The starting design was a 79-residue minibinder that laid its second and third helices against the strands and loops of an IPT/TIG domain-containing protein. The structures and binding effects described here were all computed, and none was measured.

Target sequence: MANVSAYRFVGPTTAITVTGTSSTSVTITPNGNDQVNFCGFLNTSANPVAITIAPAIAGTTTTAAAAVLPTGGNSSQSFVLGVSMSQPTVIAVPPSFAITAIGTAGTTLYVLPMVDQN

Starting binder: SNEERELRAFRRALERLFRQHMRQMRRLMRQGGSEEQREQIMMQYARNMKQLMKEAKNEARAALVMQFMFRFQQEVMQL

Computed backbone of the complex, before any changes:
């Protein structure tokens, strides 16, 4: 079973270039008439990707802090995605948020706006 | 402070919801439940977390919602 099958893709997919240095903060904002309540995060590469997400609270602008890939013995507030993903990790998101990513050069992270089908 | 108290209460609500749905998922997996039944529990949790995201009045609370959703999906993958 795929968690993504209960979601409908809405709005454009954002591609984020991932390198060994944290990317520039990118704002994901729903476009058009659809409300974005979820986003999928997809790493199809064999290399880990860590992301940091900063929600934008109504009427505010935000930037995401630099993403930090946790190493053995250390922790970070960044989320680590799976590798070679066949389906995105889907989480609830506010209608606007900023994101940064770090990993290995040559990796692309895909951000897919979604809504639940019901 | 009041903000710290409210954040702890919000975290406790997230923890209760997490444990409730994780218990349901574990029971279903032990009983050999169908893929559709597993998806139903996942979506019930996701919709509840969407509602809590709407109620998250600041960045700290919104971040907790996202952290709990990420953790839930990782733990379900390990069942």
């Amino acid at each position: 079973m795929a968690n993504v099958s209960a979601y409908r893709f809405v709005g454009p997919t954002t591609a984020i270039t991932v390198t060994g240095t944290s990317s520039t903060s990118v704002t994901i904002t729903p476009n058009g008439n659809d409300q974005v309540n979820f986003c999928g995060f997809l790493n199809t590469s064999a290399n880990p990707v860590a992301i940091t997400i900063a929600p934008a609270i109504a009427g505010t602008t935000t930037t995401a802090a630099a993403a930090v890939l946790p190493t053995g013995g250390n922790s970070s507030q960044s989320f680590v995605l799976g590798v070679s993903m066949s389906q995105p990790t889907v989480i609830a998101v506010p209608p606007s948020f900023a994101i940064t990513a770090i990993g290995t050069a040559g990796t692309t992270l895909y951000v897919l706006p979604m809504v639940d089908q019901n | 402070s009041n903000e710290e108290r409210e954040l702890r209460a919000f975290r406790r609500a997230l923890e209760r919801l997490f444990r409730q749905h994780m218990r349901q998922m574990r029971r279903l997996m032990r009983q050999g439940g169908s893929e559709e039944q597993r998806e139903q529990i996942m979506m019930q949790y996701a919709r509840n977390m969407k509602q809590l995201m709407k109620e998250a009045k600041n960045e700290a609370r919104a971040a907790l919602v996202m952290q709990f959703m990420f953790r839930f999906q990782q733990e379900v993958m390990q069942l």

On binder helix 2, Glu39 and Met43 lay near target Ala6, Arg47 and Lys50 formed salt bridges with target Asp116, and Met53 rested on target Ala92, Val93 and Pro94. Helix 3 set Met66, Met69 and Phe70 against a hydrophobic surface that included target Ile53, Pro55, Phe79 and Ile91. Each candidate edited the binder and was compared with the baseline, the best design up to that point.

The first edit, p.Ala56Asp, was expected to reduce affinity sharply. The alanine, in a binder loop, had only grazed target Ile57, yet with aspartate no reliable bound structure emerged. So slight a contact does not explain the result; the charge may have disturbed the loop itself.

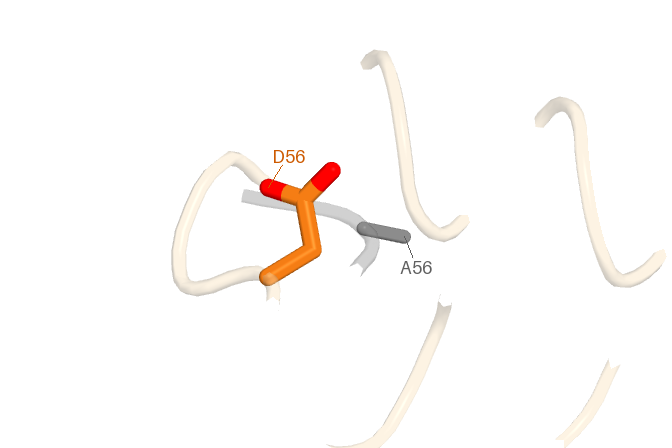
The site of p.Ala56Asp, with the old side chain gray and the new one orange; target residues, blue in these close-ups, are too distant to appear. Here and below, any dashes link polar atoms that lie close in one sampled model; the text goes by what most predictions agree on, which may be fewer bonds.

With p.Phe70Leu, affinity was expected to be enhanced, and this candidate became the baseline. On helix 3, phenylalanine had lain against target Phe79 and Thr89, whereas leucine met Phe79 and Ile91. Binder Met66 also reached target Val93 and Phe97, and binder Glu59 gained a hydrogen bond to the backbone of target Ile57. The smaller hydrophobic side chain probably let the helix settle more closely.

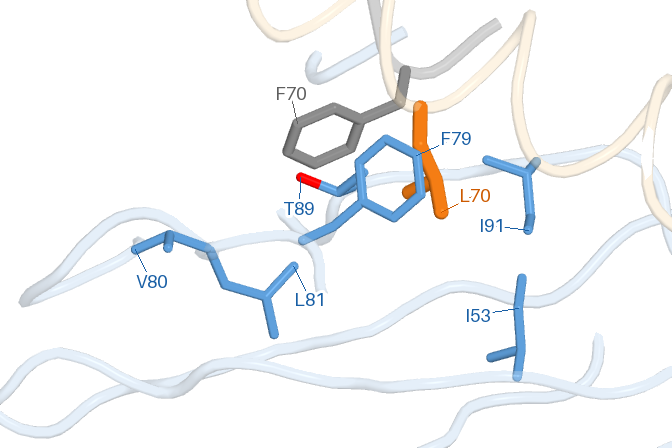
Edit p.Phe70Leu beside target Phe79, Thr89 and Ile91.

Combining p.Ala46Gly with p.Leu70Ile was expected to reduce affinity. On helix 2, glycine only brushed the target Phe38 on which alanine had rested. Isoleucine kept leucine's partners, but binder Met66 lost target Phe97 and binder Met43 lost target Tyr7. Glycine's flexibility and isoleucine's branching near the backbone both suit helices poorly, so either could have contributed.

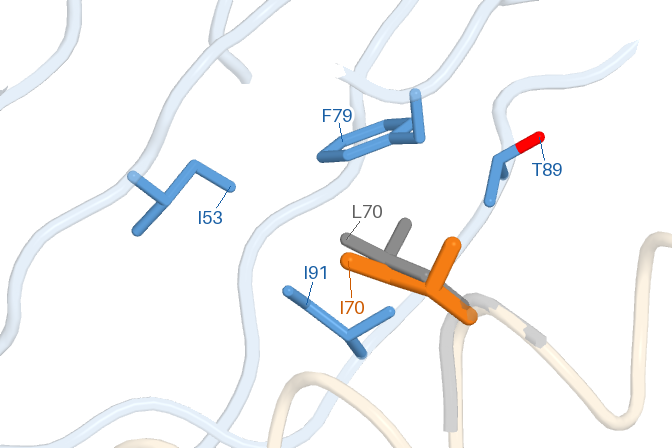
Edit p.Leu70Ile among target Ile53, Phe79, Thr89 and Ile91.

A large reduction in affinity was expected from p.Met49Val. This helix 2 methionine had scarcely met target Ala92, but the valine candidate could not be placed on the target with confidence. Methionine may have been supporting the binder's own fold, a role that target contacts would not reveal.

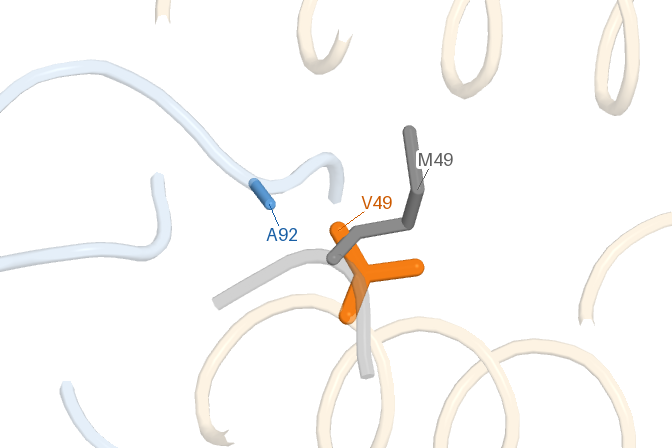
Edit p.Met49Val near target Ala92.

The edit p.Ala63Val was expected to reduce affinity. Both residues touched target Pro55 from helix 3, while farther away binder Met43 traded target Ala6 for Asp116 and binder Glu59 lost target Ala56. Valine's bulk close to the backbone may have nudged the binder out of position.

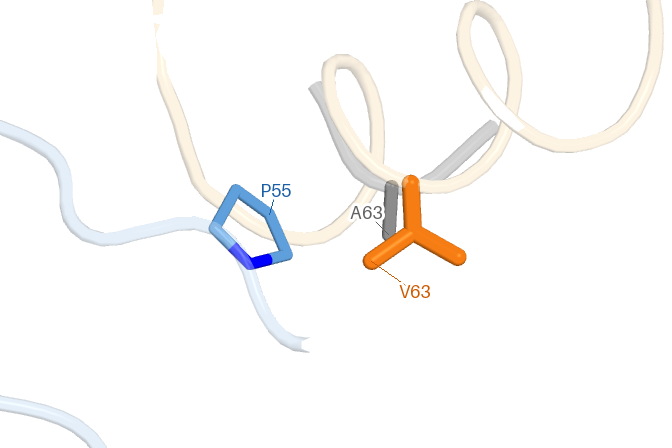
Edit p.Ala63Val beside target Pro55.

Next came p.Met69Gln, which was expected to enhance affinity and was carried forward. From helix 3, glutamine kept methionine's packing against target Ile91 and Ala92 and added a hydrogen bond to the Ala92 backbone. Binder Leu70 also reached target Ile53, although some contacts elsewhere lapsed. An amide of similar length to methionine apparently suited a spot where the target offered a polar backbone group beside nonpolar side chains.

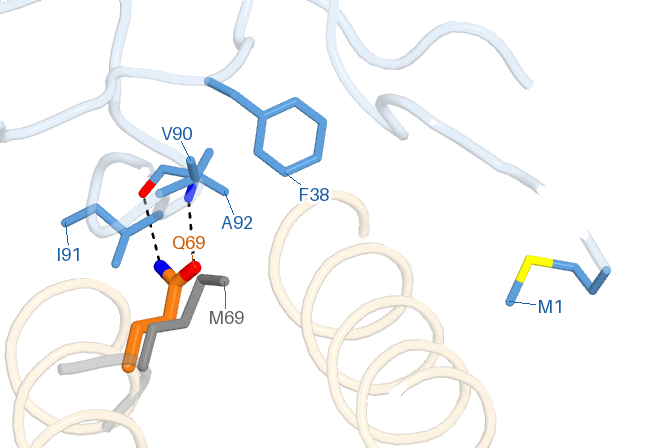
Edit p.Met69Gln beside target Val90, Ile91 and Ala92.

For p.Glu59Ala, affinity was expected to stay about the same, and the baseline stood. Glutamate, early in helix 3, had touched target Pro55 and Ile57 and hydrogen-bonded to Thr60; alanine kept only Ile57. The bond to this target loop seemed to be worth little, perhaps because water could replace it.

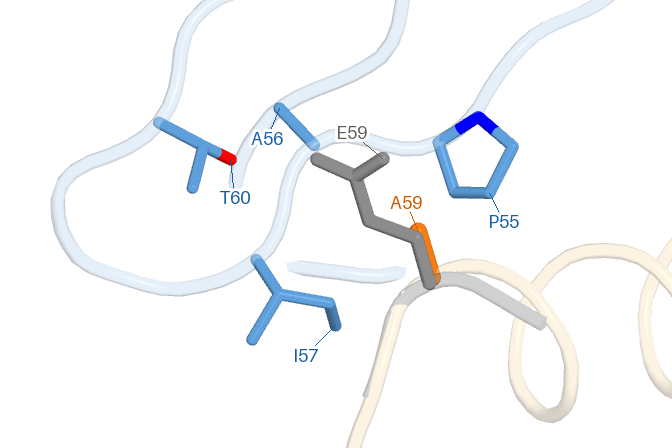
Edit p.Glu59Ala near target Pro55, Ile57 and Thr60.

Together, p.Met43Gln and p.Met53Glu were expected to reduce affinity greatly. In the baseline, binder Met43 lay on target Ala6 and Tyr7, and binder Met53 on target Val36, Val93 and Pro94. With both made polar, no dependable binding arrangement was found. Burying a charge among valines and proline is costly, which made Glu53 a plausible cause, though it was not tested alone.

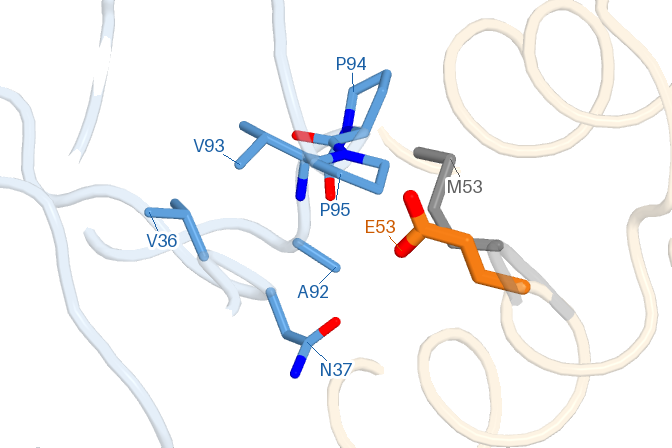
Edit p.Met53Glu near target Val36, Val93 and Pro94.

Introducing p.Ala62Asp was expected to reduce affinity. Alanine on helix 3 had rested against target Pro55, and aspartate touched both Pro55 and Pro94. Proline rings offer a carboxylate no hydrogen-bond donor, so the added contact probably did not repay the cost of stripping water from the charge.

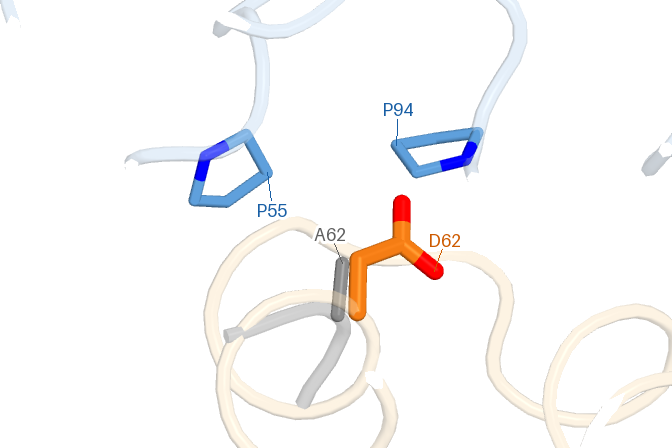
Edit p.Ala62Asp beside target Pro55 and Pro94.

Reduced affinity was the expectation for p.Met53Phe. The ring kept methionine's partners and added target Ala92, but binder Lys54 lost target Val36, and on helix 3 Met66 and Gln67 lost target Ile91 and Phe79, respectively. A rigid ring may have improved local packing at the expense of the neighboring helix's fit.

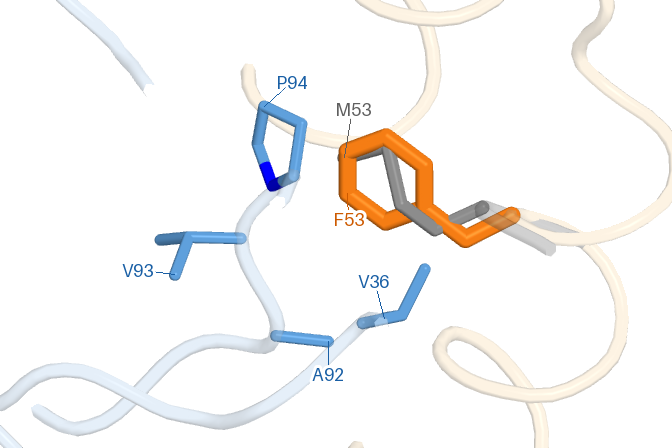
Edit p.Met53Phe against target Val36, Ala92, Val93 and Pro94.

The candidate with p.Gln67Asn was expected to leave affinity essentially unchanged and was not adopted. Both amides lay against target Phe79, suggesting that this helix 3 position could spare a methylene group.

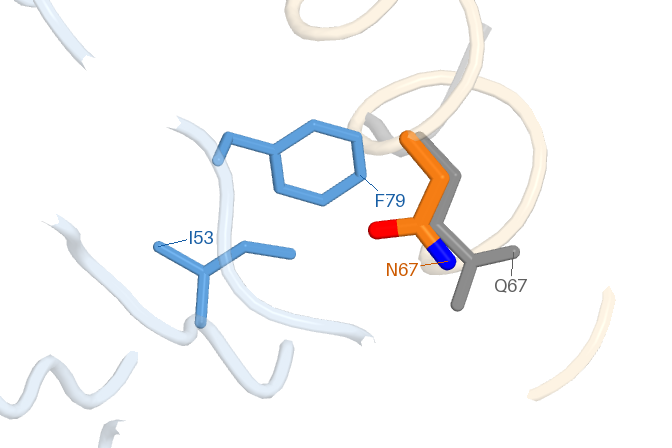
Edit p.Gln67Asn near target Ile53 and Phe79.

The pair p.Gln40Met and p.Ala46Arg was expected to reduce affinity substantially. Binder position 40 had no lasting contact with the target in either form. Ala46 had sat just within reach of target Tyr7 and Phe38, whereas arginine hydrogen-bonded to the backbone of target Val90. Fitting a long, charged residue into that space was the likelier problem, though an effect of Met40 could not be excluded.

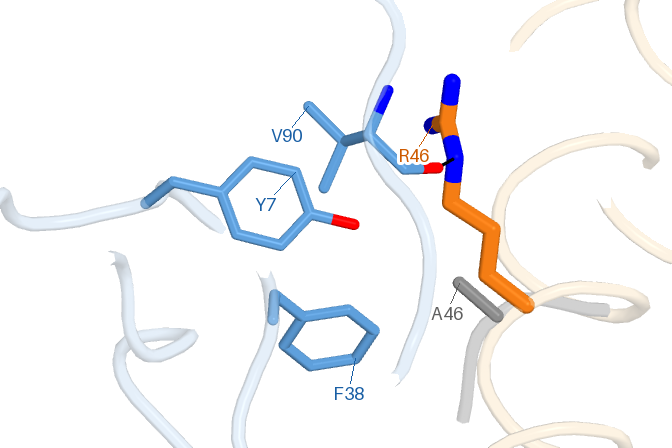
Edit p.Ala46Arg near target Tyr7, Phe38 and Val90.

Little change in affinity was expected from p.Gln74Ala, so the baseline remained. Late in helix 3, alanine still touched target Phe79 but gave up glutamine's hydrogen bond to the target Val80 backbone. That bond appeared dispensable.

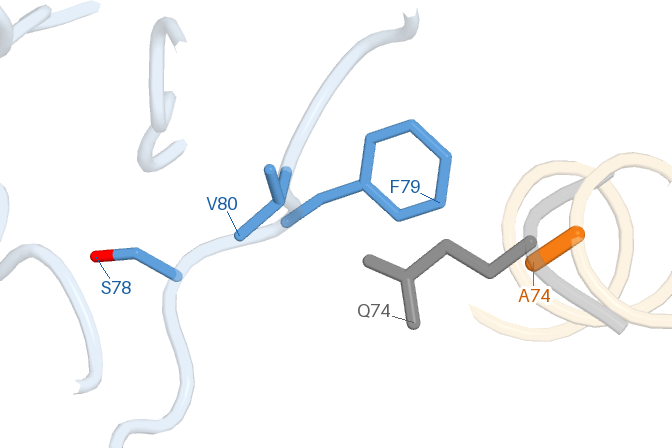
Edit p.Gln74Ala beside target Ser78, Phe79 and Val80.

When p.Met53Pro was combined with p.Ala63Val, affinity was expected to fall steeply. The original residues had covered the target patch around Pro94 and target Pro55, respectively, and the candidate yielded no trustworthy complex. Valine had already been unfavorable in an earlier baseline. Proline, which cannot donate a helical backbone hydrogen bond, probably added damage to helix 2.

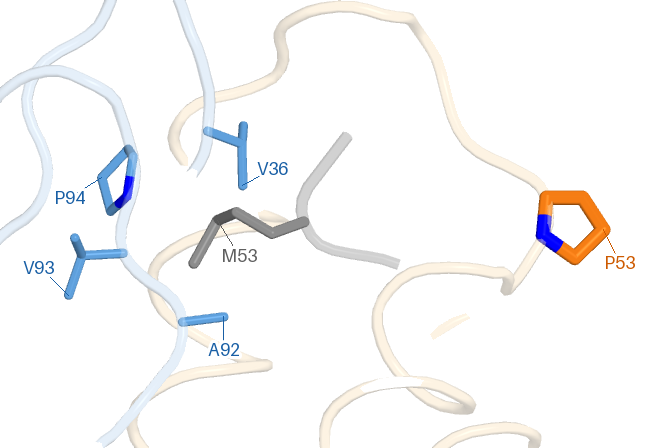
Edit p.Met53Pro, laid onto the earlier design's pose, near target Val36, Val93 and Pro94.

The edit p.Met43Arg was expected to have no appreciable effect on affinity and was set aside. Arginine kept target Ala6 but lost Tyr7. This position evidently tolerated a long polar residue, which strengthened the suspicion that Glu53 had been the trouble in the earlier pair with Gln43.

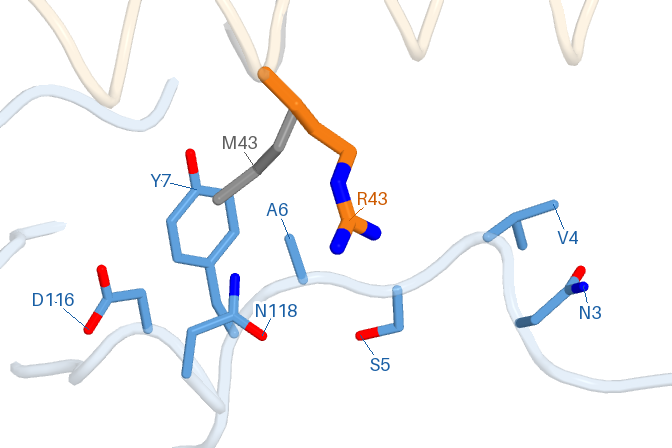
Edit p.Met43Arg near target Ala6, Tyr7 and Asp116.

With p.Glu39Asp and p.Glu59Lys, expected affinity held roughly steady and the baseline was retained. Binder Glu39 had no persistent partner by this stage, and aspartate only skimmed target Met1. Lysine kept target Ile57 and replaced glutamate's bond to target Thr60 with one to the Thr61 backbone. Like the alanine before it, this suggested that binder position 59 needed no particular charge.

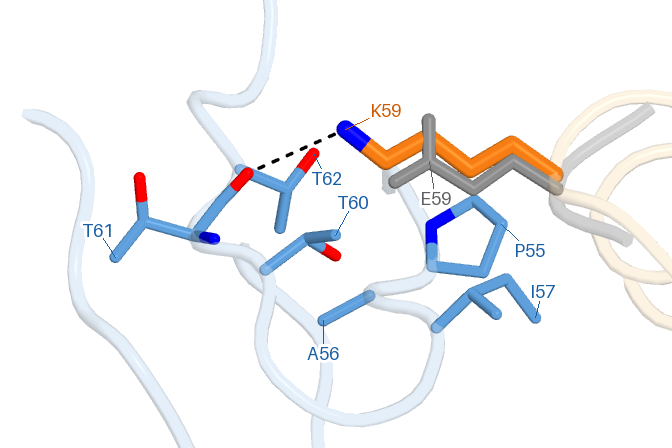
Edit p.Glu59Lys beside target Ile57, Thr60 and Thr61.

Affinity was expected to be largely unaffected by p.Glu36Arg, which was not kept. Glutamate on helix 2 had touched target Met1, while arginine found no regular partner. A contact with the very end of the target chain probably contributed little.

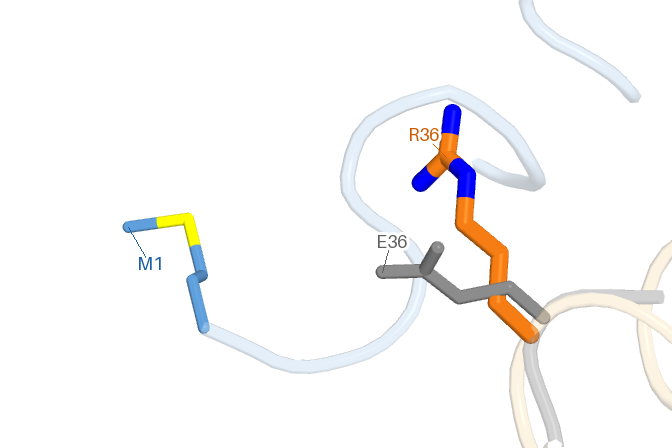
Edit p.Glu36Arg near target Met1.

Making p.Ala63Gln and p.Gln73His together was expected to enhance affinity, and both entered the baseline. Gln63 preserved alanine's contact with target Pro55 and added a hydrogen bond to the backbone of target Ile53. Unlike valine, glutamine is slim near the helix and has a polar tip that can reach a strand. His73 retained the old glutamine's packing on target Thr89 and its bond to the Val90 backbone. The new bond was a possible explanation, but neither edit was tested separately.

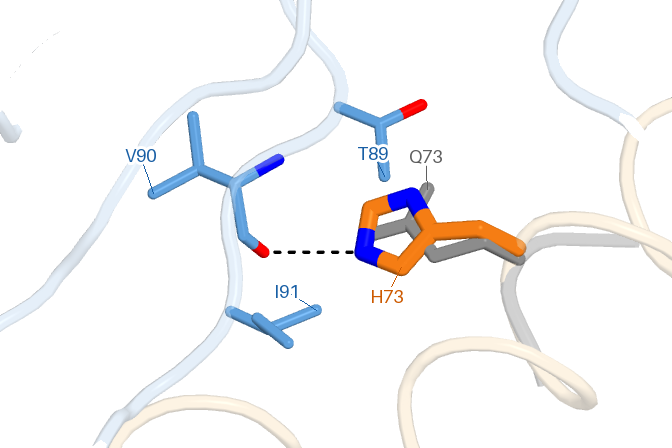
Edit p.Gln73His beside target Thr89, Val90 and Ile91.

The candidate carrying p.Gln63Arg and p.Gln74Arg was expected to bind about as well as the baseline and did not replace it. The arginines lay against target Pro55 and Phe79, respectively, without the glutamines' bonds to the backbones of target Ile53 and Val80. Long side chains may have compensated through packing, and the result cautioned against treating either bond as essential.

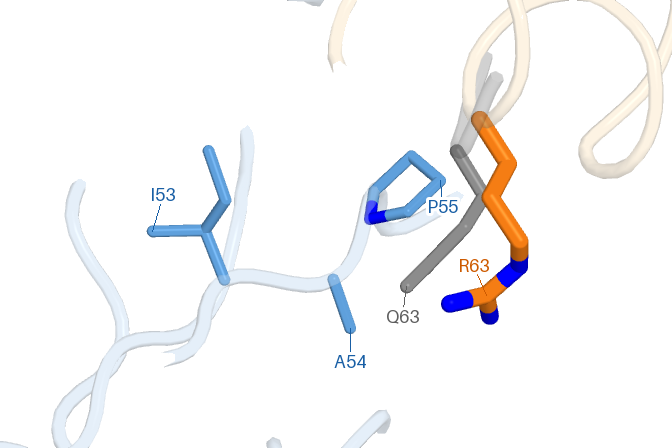
Edit p.Gln63Arg near target Ile53, Ala54 and Pro55.

The best design overall carried p.Ala63Gln, p.Met69Gln, p.Phe70Leu and p.Gln73His, all on helix 3. It was expected to have much higher affinity than the starting design, and its interface was modelled with confidence.

Final binder: SNEERELRAFRRALERLFRQHMRQMRRLMRQGGSEEQREQIMMQYARNMKQLMKEAKNEARAQLVMQFQLRFHQEVMQL

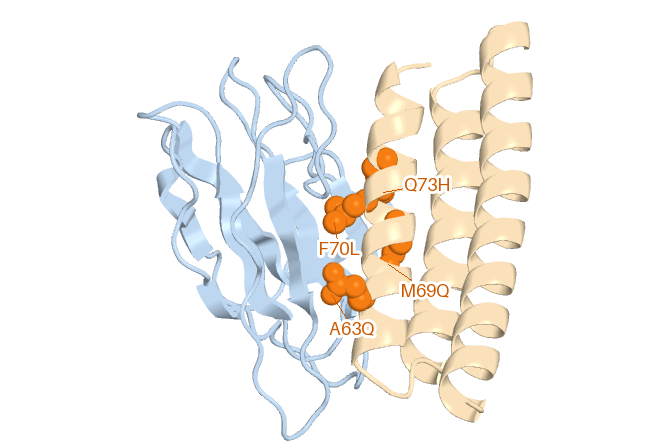
The final complex, with the target pale blue, the binder pale orange and the side chains that differ from the start as orange spheres.

The predictions favored a core of flexible, nonaromatic hydrophobic side chains. Binder Met66, never edited, spanned the target surface from Ile53 to Phe97, Leu70 fitted against target Ile51, Ile53, Phe79 and Ile91, and Met53 covered target Val36, Val93 and Pro94. Around that core they favored polar residues able to pack while bonding to the target backbone, most clearly Gln69 and, as a pair, Gln63 and His73. Binder Lys50, also untested, kept its salt bridge with target Asp116.

They further favored leaving alanine at binder positions 46, 56 and 62 and methionine at 49, whereas positions 36, 39, 43, 59, 67 and 74 tolerated change in at least one candidate. The features to avoid, on these predictions, were acidic residues against the target's nonpolar patches or at binder position 56, aromatic rings at 53 or 70, valine at 49 or 63, and probably glycine or proline within helix 2.